The target is a C-type lysozyme inhibitor domain-containing protein from Bacteroidota, possibly just one domain of it: MFASVASAQLSPKGADKDKHGCKGSAGYTFSVIKNDCVRIFEEKIQLKEVDNKKSYISNAAVILSEDGKKAEIFLPSSDGSLVLDKLASKKAVVYKKGQYTLTKNKNAYTLKLANKVVFKS

The starting binder is an antibody Fv: VH: QVQLVQSGAEVKKPGASVKVSCKASGYTSNSDIVNWMRQAPGQGLEWMGWIVPYLGTITYADKFQGRVTFTLDTSISTAYMELSRLRSDDTAVYYCARELTKDWNGYMSKWGQGTLVTVSS VL: DVVMTQSPLSLPVTLGQPASISCRSSQSLLDEYDSNELHWYLQKPGQSPQLLIYLASKRAWGVPDRFSGSGSGTDFTLKISRVEAEDVGVYYCMQFLGTQQTFGQGTKLEIK

Co-folded model of the target and the binder:
């Protein structure tokens, strides 16, 4: 029997679909900006965790809105995404929400949390 | 919906310690920043500090440095604030607030119901 | 520490009329990206505070458009274009520049 019909298959607990209908076991998660399920590892903007005390490196992904006014961040340790708003700054291309700040310099991205760099491209 | 449920009211004598708990229910993230505030009777809000779980860092407001300790038990989604060497002017309602990773706003958008701590001889 | 000064501390308003609350900081709240680290909270009677405005001028999700924030640097204003009964409570500005957050003293808004 296939999991899509009966959901009884060997999937981990709660892994078949999330609250947006995205199939996490197939690598899908919901993108607010795209209003659709996406596979994060296929997104072109990938950031690597800095100062990682683990034996493995975690990645974050970024989706920019088509008008450039929003940036959606997918963190490896978080359920779902975080949507940052573009600041009006003339000094830099910057997106911010709460203590998260994403800066873009040419094709390089830096994500800060509480003013400390946590991910970069 | 996320709710933050704090422990019940406490009555303490000067010189004692108090430990207030703040449990998140519903959606939760182990990476949410947790702030602590207090409000003395008839007075305004006062920030006591925060814990940034992703960074493993804690910042105490200067006024409370040396008397307050923040801890986090991620296995039960509960944050704790312990205030020692209590004085009568520590009588206040103590609040926790989380900066939810998935919150549209970010900035201490969810607050607990408050915990009254009364310090009297 | 950054000192936040609100005025007025008590604000009686006739229902349906505008209200304006001032918040001044002892030093500029602009960060290195020209973003003002100034936020506004409302504490309704018997309730915990709730976020109204962040980064000086951005409305939190679900906040009615009759609320607006403005200002930059050291001088900030919260405006309510038409006060409703549900707007009663204490309004706090809060700064988060650097490592220490501070609140203003609060402005108690009442219907007269």
């Amino acid at each position: 029997m296939f999991a899509s019909v009966a959901s009884a298959q060997l999937s981990p607990k709660g892994a078949d679909k999330d609250k947006h209908g995205c199939k996490g076991s197939a690598g899908y998660t919901f993108s607010v900006i795209k209003n659709d399920c996406v596979r994060i590892f296929e997104e072109k903007i990938q950031l690597k965790e800095v100062d990682n005390k683990k034996s493995y490196i975690s990645n974050a992904a970024v989706i920019l809105s088509e008008d450039g006014k929003k940036a959606e961040i997918f963190l490896p340790s978080s359920d779902g995404s975080l949507v940052l708003d573009k600041l009006a700054s003339k000094k830099a291309v910057v997106y911010k929400k709460g203590q998260y700040t994403l800066t873009k310099n040419k094709n390089a991205y830096t994500l800060k949390l509480a003013n400390k760099v946590v991910f970069k491209s | 919906q996320v709710q933050l449920v704090q422990s019940g009211a406490e009555v303490k004598k000067p010189g004692a310690s108090v430990k207030v708990s703040c449990k998140a229910s519903g959606y939760t993230s182990n990476s949410d920043i947790v702030n602590w505030m207090r409000q003395a009777p008839g007075q305004g809000l006062e920030w006591m500090g925060w814990i940034v779980p992703y960074l493993g860092t804690i910042t105490y407001a200067d006024k409370f440095q040396g008397r307050v300790t923040f801890t986090l038990d991620t296995s039960i989604s509960t944050a704790y604030m312990e205030l020692s060497r209590l004085r009568s002017d520590d009588t206040a309602v103590y609040y926790c607030a989380r900066e939810l990773t998935k919150d549209w706003n970010g900035y201490m958008s969810k607050w607990g119901q408050g915990t009254l701590v009364t310090v009297s001889s | 520490d950054v000192v936040m000064t609100q005025s007025p501390l008590s604000l009686p308003v006739t229902l349906g009329q505008p209200a304006s609350i001032s918040c001044r900081s002892s030093q500029s709240l602009l960060d290195e990206y020209d973003s003002n680290e100034l936020h506004w909270y409302l504490q309704k009677p018997g309730q915990s505070p709730q976020l109204l405005i962040y980064l000086a001028s951005k409305r939190a999700w679900g906040v009615p458009d009759r609320f607006s924030g403005s200002g930059s640097g050291t001088d900030f204003t919260l405006k309510i274009s038409r006060v409703e009964a549900e707007d009663v409570g204490v309004y706090y500005c809060m700064q988060f520049l650097g490592t220490q957050q501070t609140f203003g003293q609060g402005t108690k808004l009442e219907i007269k």

Binder residues carry H: or L: for the heavy or light chain, and target residues have no prefix. Numbering runs sequentially along each chain. All structures and changes in binding here are computed predictions, not measurements.

The site is a group of strands and their connecting loops, where lysines sit among hydrophobic side chains. In the starting model, the heavy chain covers Q99, L113 and their neighbours. The light chain lies over L87 and V94 and forms salt bridges with K91, K96 and K112.

## Variant 1: L:F96D

L:F96D, in CDR-L3, is predicted to bind worse than the start. The phenylalanine rests against Q99, while the aspartate variant has no reliable pose to inspect. Losing the ring's packing may be costly in this background, and the start remains the running best.

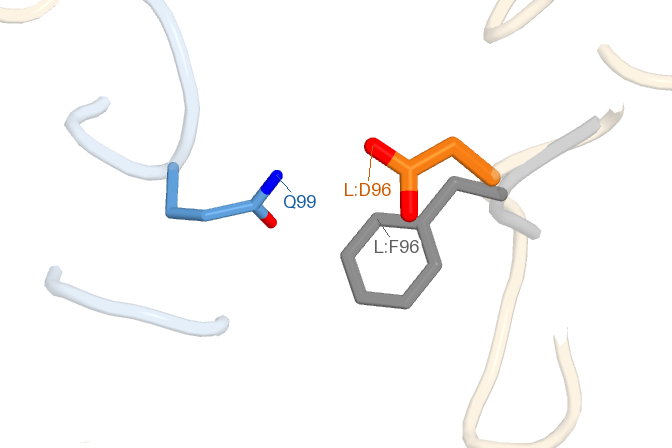
L:F96D overlaid on the earlier pose, with the old side chain gray, the new one orange and target Q99 blue. These views use one predicted model apiece and draw its polar contacts as dashes; the text counts only contacts that most of the models share.

## Variant 2: L:E32D/L:S35G

With L:E32D/L:S35G in CDR-L1, the modelled interaction gets much weaker. Originally L:E32 pairs with K112 and L:S35 touches L87, but the variant cannot be placed with confidence. Aspartate shortens the acid's reach, and glycine removes a side chain and loosens the backbone. This pair alone cannot separate those effects, and it is dropped.

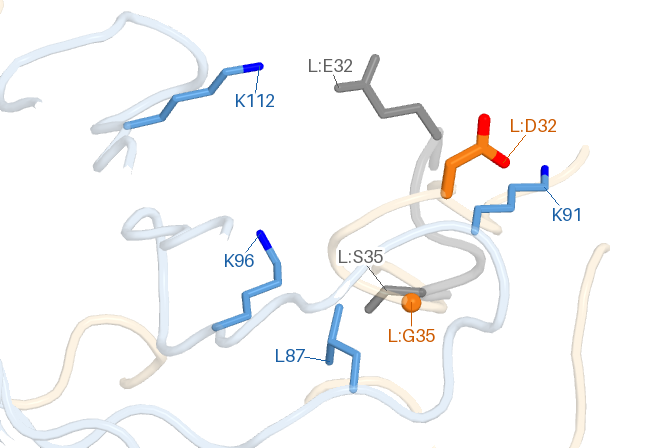
L:E32D/L:S35G superimposed on the earlier pose, with L87, K91, K96 and K112.

## Variant 3: L:S35I

L:S35I, in CDR-L1, is predicted to stabilize the complex greatly. Serine reaches only L87, whereas isoleucine lies against both L87 and V94, so a branched hydrocarbon probably suits this nonpolar patch better than a small hydroxyl group.

Nearby, L:L55 and L:K58 gain contact with L87, and L:Y33 with A92. The heavy chain gives up some packing on E49 and D79, plus the backbone hydrogen bond from H:W104 to K97. This variant becomes the running best.

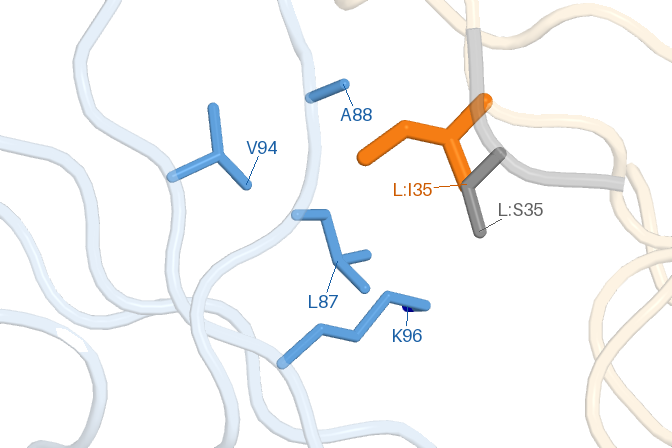
L:S35I with L87, A88, V94 and K96.

## Variant 4: H:Y54L

H:Y54L, in CDR-H2, leaves predicted binding about the same. Tyrosine hydrogen-bonds to E49 and contacts L113, V118 and F119, while leucine retains only L113. The ring's wider reach apparently adds little net benefit. The running best keeps its tyrosine.

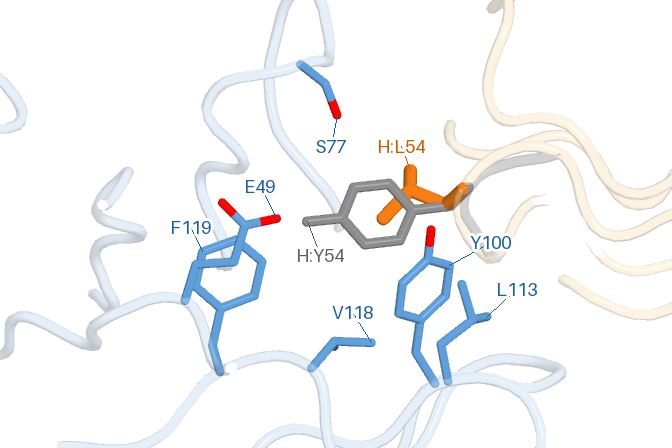
H:Y54L among E49, S77, Y100, L113, V118 and F119.

## Variant 5: L:Y33R

The CDR-L1 replacement L:Y33R is predicted to be very harmful. Tyrosine sits against A92, V94 and T103 and makes a backbone hydrogen bond to S89. No trustworthy pose emerges for arginine. It plausibly sacrifices the ring's packing while bringing positive charge to a lysine-rich surface, and it is not kept.

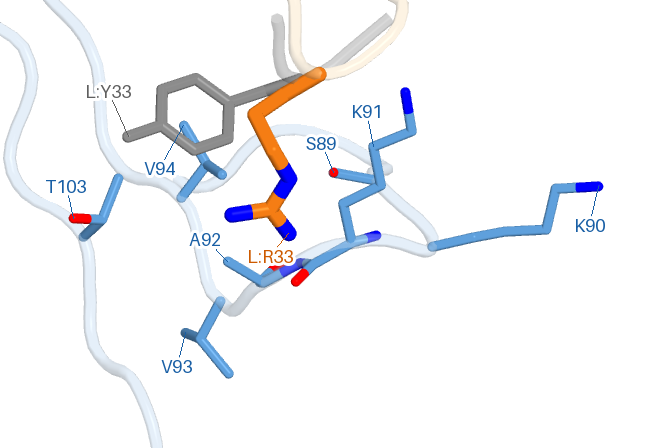
L:Y33R laid onto the earlier pose, beside the S89 to V94 stretch and T103.

## Variant 6: H:V52W

H:V52W, in CDR-H2, makes the modelled interaction far weaker. Valine nestles against L113, and the tryptophan variant's binding geometry is uncertain. Both residues are hydrophobic, so the likely problem is fitting an indole into a space suited to valine. H:V52 stays.

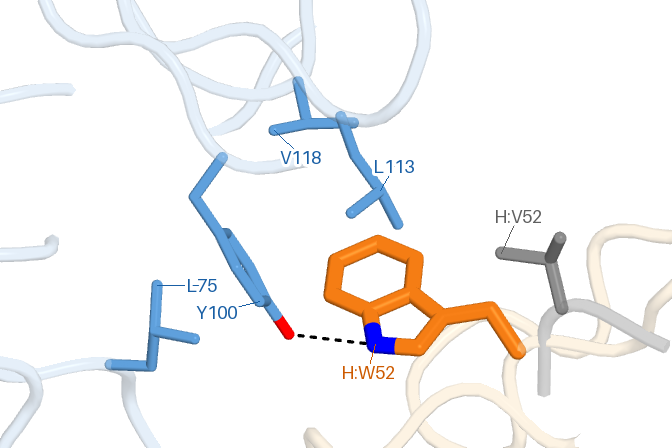
H:V52W with L75, Y100, L113 and V118.

## Variant 7: H:Y54N

H:Y54N is predicted to be harmless, though no help. Asparagine gives up the tyrosine's contacts in CDR-H2 and only brushes Y100 and the L75 to S78 stretch. H:L55 also leaves L113 and K116, and H:K102 loses its bond to D79.

Meanwhile, H:S29 gains a hydrogen bond to D79, and H:N30 bonds to S77 and D79, which may offset the losses. The running best is unchanged.

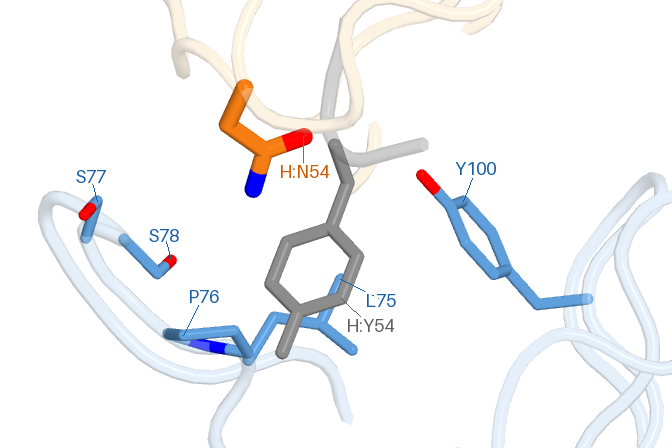
H:Y54N near L75, P76, S77, S78 and Y100, with the old binder overlaid on the new pose.

## Variant 8: H:K102S

Predicted binding holds steady with H:K102S in CDR-H3. Lysine hydrogen-bonds to the backbone of D79 and S81, whereas serine makes no lasting contact, and the bond from H:E99 to Q99 also disappears. Such bonds may barely repay the cost of taking polar groups out of water. The replacement is not carried forward.

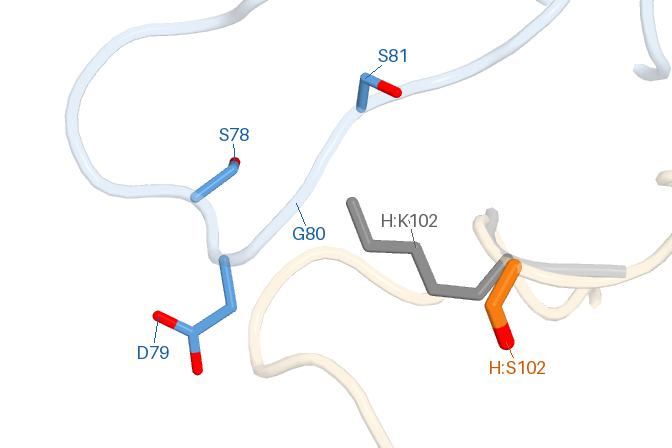
H:K102S beside S78, D79, G80 and S81.

## Variant 9: H:W104T

H:W104T, also in CDR-H3, is predicted to bind better. Both residues only graze K97, so the contacts do not explain the gain. One possibility is that the loop settles more easily without a bulky ring that has little to do. H:W104T joins L:S35I in the running best.

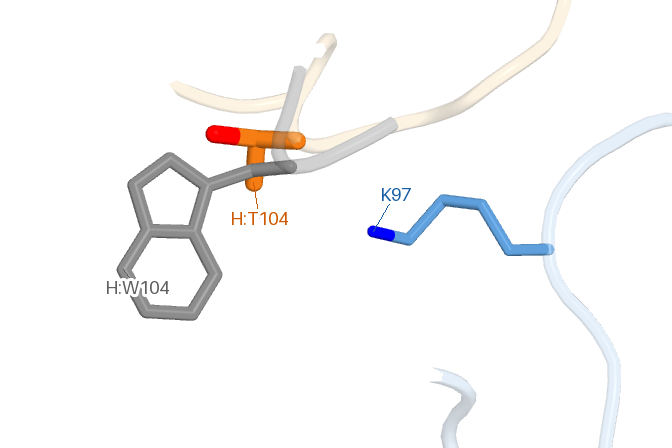
H:W104T next to K97.

## Variant 10: L:L55M

L:L55M, in CDR-L2, is predicted to destabilize the complex. Methionine touches L87 and K96 just as leucine does, and H:T101 even gains a backbone hydrogen bond to K97, so the contacts offer no clear cause. Branched leucine may fit more snugly, or cost less to immobilize than flexible methionine. Leucine is retained.

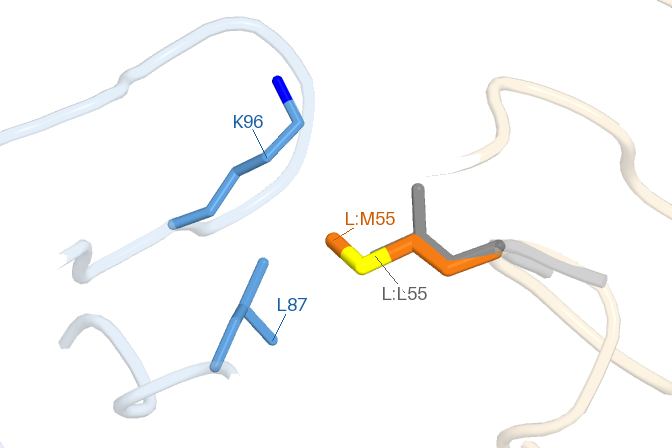
L:L55M with L87 and K96.

## Variant 11: L:E32D

On its own, L:E32D makes no appreciable difference to the modelled interaction. The shorter acid preserves the CDR-L1 salt bridge to K112, so either length appears workable. That points toward L:S35G as the trouble in variant 2, although the background has changed and glycine is never tested alone. The running best keeps L:E32.

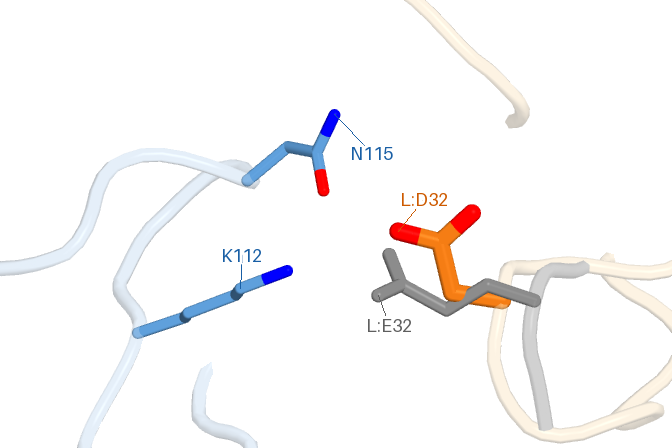
L:E32D near K112 and N115.

## Variant 12: H:L55F/L:Y33R

Combining H:L55F/L:Y33R, in CDR-H2 and CDR-L1, gives much worse predicted binding. Beforehand, H:L55 contacts L113 and K116, and L:Y33 covers A92, V94 and T103. Afterwards there is no dependable pose. L:Y33R could account for the loss, given variant 5, so the phenylalanine's own effect is unknown. Neither replacement is kept.

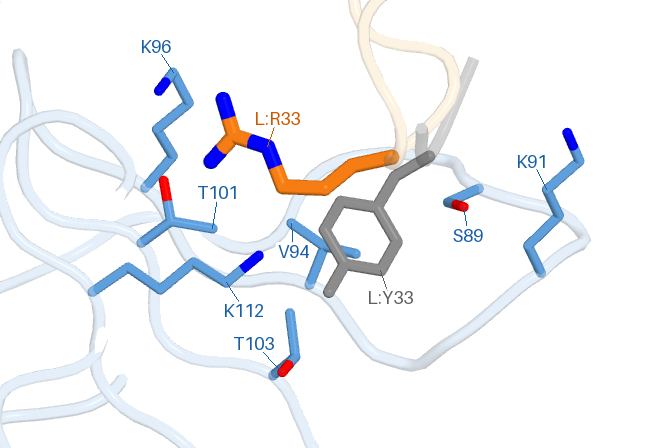
L:Y33R overlaid on the earlier pose, with S89, K91, V94, K96, T101, T103 and K112.

## Variant 13: H:D103N

H:D103N, in CDR-H3, is predicted to be neutral. The aspartate residue makes a backbone hydrogen bond to K97, while asparagine has no persistent target contact. Neither that bond nor the negative charge seems essential here, and the running best stays as it is.

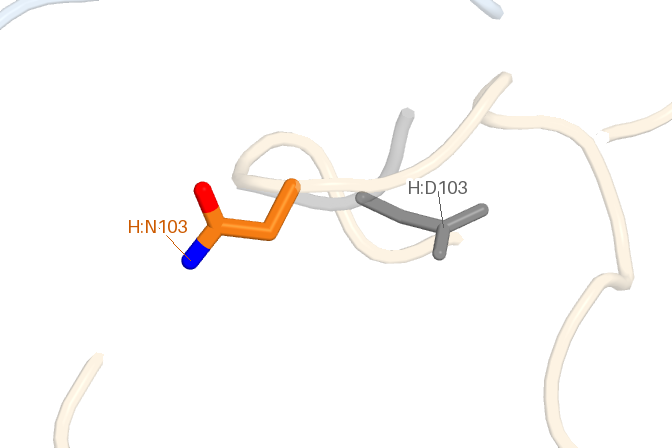
H:D103N, with no target residue near enough to be drawn.

## Variant 14: L:D34Q

The modelled interaction gets weaker with L:D34Q in CDR-L1. Aspartate both packs against K91 and forms a salt bridge with it, while glutamine keeps only the packing. The charge pairing is therefore the likely source of the difference, and L:D34 stays.

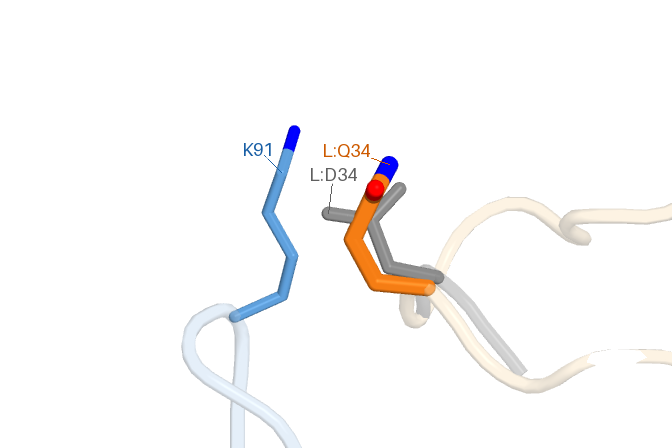
L:D34Q beside K91.

## Variant 15: H:Y54L/L:F96D

H:Y54L/L:F96D, in CDR-H2 and CDR-L3, is predicted to be helpful. H:L54 lets go of E49, V118 and F119 but keeps L113 and adds Y100. L:D96 hydrogen-bonds to Q99, where phenylalanine simply rests against it. In CDR-H1, H:S29 and H:N30 gain hydrogen bonds to S78, and H:N30 also bonds to the S77 backbone.

Singly, in earlier backgrounds, H:Y54L is predicted to be neutral and L:F96D harmful. The gain may come from a small shift in fit that needs both, or from the replacements adopted in between, so neither can take the credit alone. The pair enters the running best.

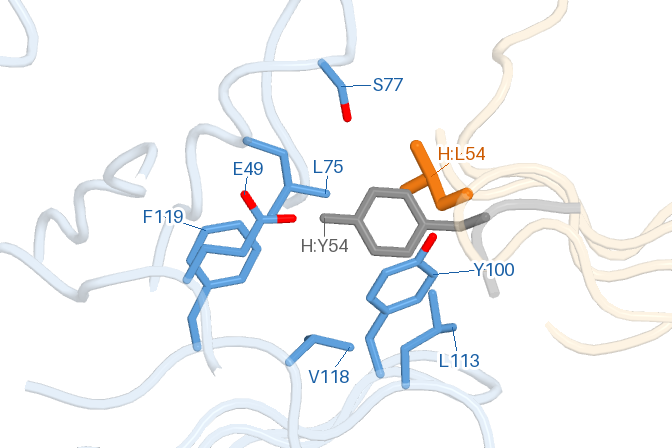
H:Y54L with E49, L75, S77, Y100, L113, V118 and F119.

## Variant 16: H:V34I

H:V34I, in CDR-H1, is predicted to bind about as well as the running best. Neither side chain consistently reaches the target, and the extra carbon seems tolerated even though H:L55 loses contact with K116. The replacement is left out.

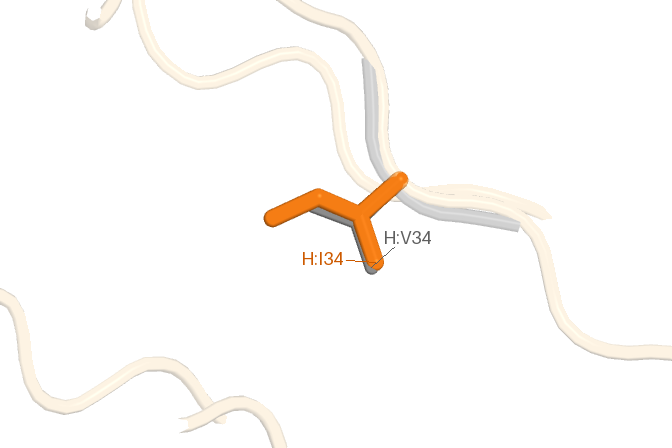
H:V34I, with no target residue within drawing distance.

## The overall best and what the target wants

The best design is variant 15, which carries H:Y54L/H:W104T/L:S35I/L:F96D: VH: QVQLVQSGAEVKKPGASVKVSCKASGYTSNSDIVNWMRQAPGQGLEWMGWIVPLLGTITYADKFQGRVTFTLDTSISTAYMELSRLRSDDTAVYYCARELTKDTNGYMSKWGQGTLVTVSS VL: DVVMTQSPLSLPVTLGQPASISCRSSQSLLDEYDINELHWYLQKPGQSPQLLIYLASKRAWGVPDRFSGSGSGTDFTLKISRVEAEDVGVYYCMQDLGTQQTFGQGTKLEIK

Its interface is modelled with confidence, and it is predicted to bind far better than the start.

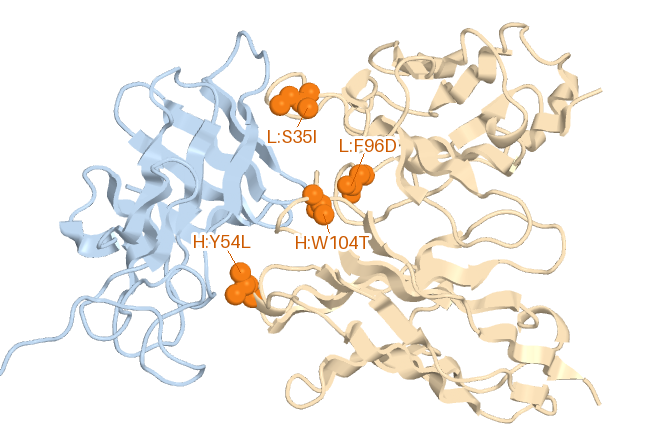
The whole final complex, with the target pale blue, the binder pale orange and side chains that differ from the start as orange spheres.

On the light chain, the predictions favor hydrophobic cover over L87 and V94: isoleucine at L:35, tyrosine at L:33 and leucine at L:55. Around that patch, they favor acids facing the target's lysines. The clearest case is L:D34 with K91, while either acid at L:32 serves for K112. L:E37 pairs with K96 but is untested.

On the heavy chain, they favor compact hydrophobic residues around L113, especially valine at H:52. Position H:54 is more tolerant, and leucine there does best when accompanied by L:D96, which hydrogen-bonds to Q99. H:I33 and H:W50 also lie against Q99, though neither is varied. In CDR-H3, threonine is preferred to tryptophan at H:104, and the charges at H:102 and H:103 each look dispensable.

The predictions argue against arginine at L:33, tryptophan at H:52, methionine at L:55, a neutral amide at L:34 and probably glycine at L:35. Aspartate at L:96 is favored only in the final combination, so it needs checking in any other background.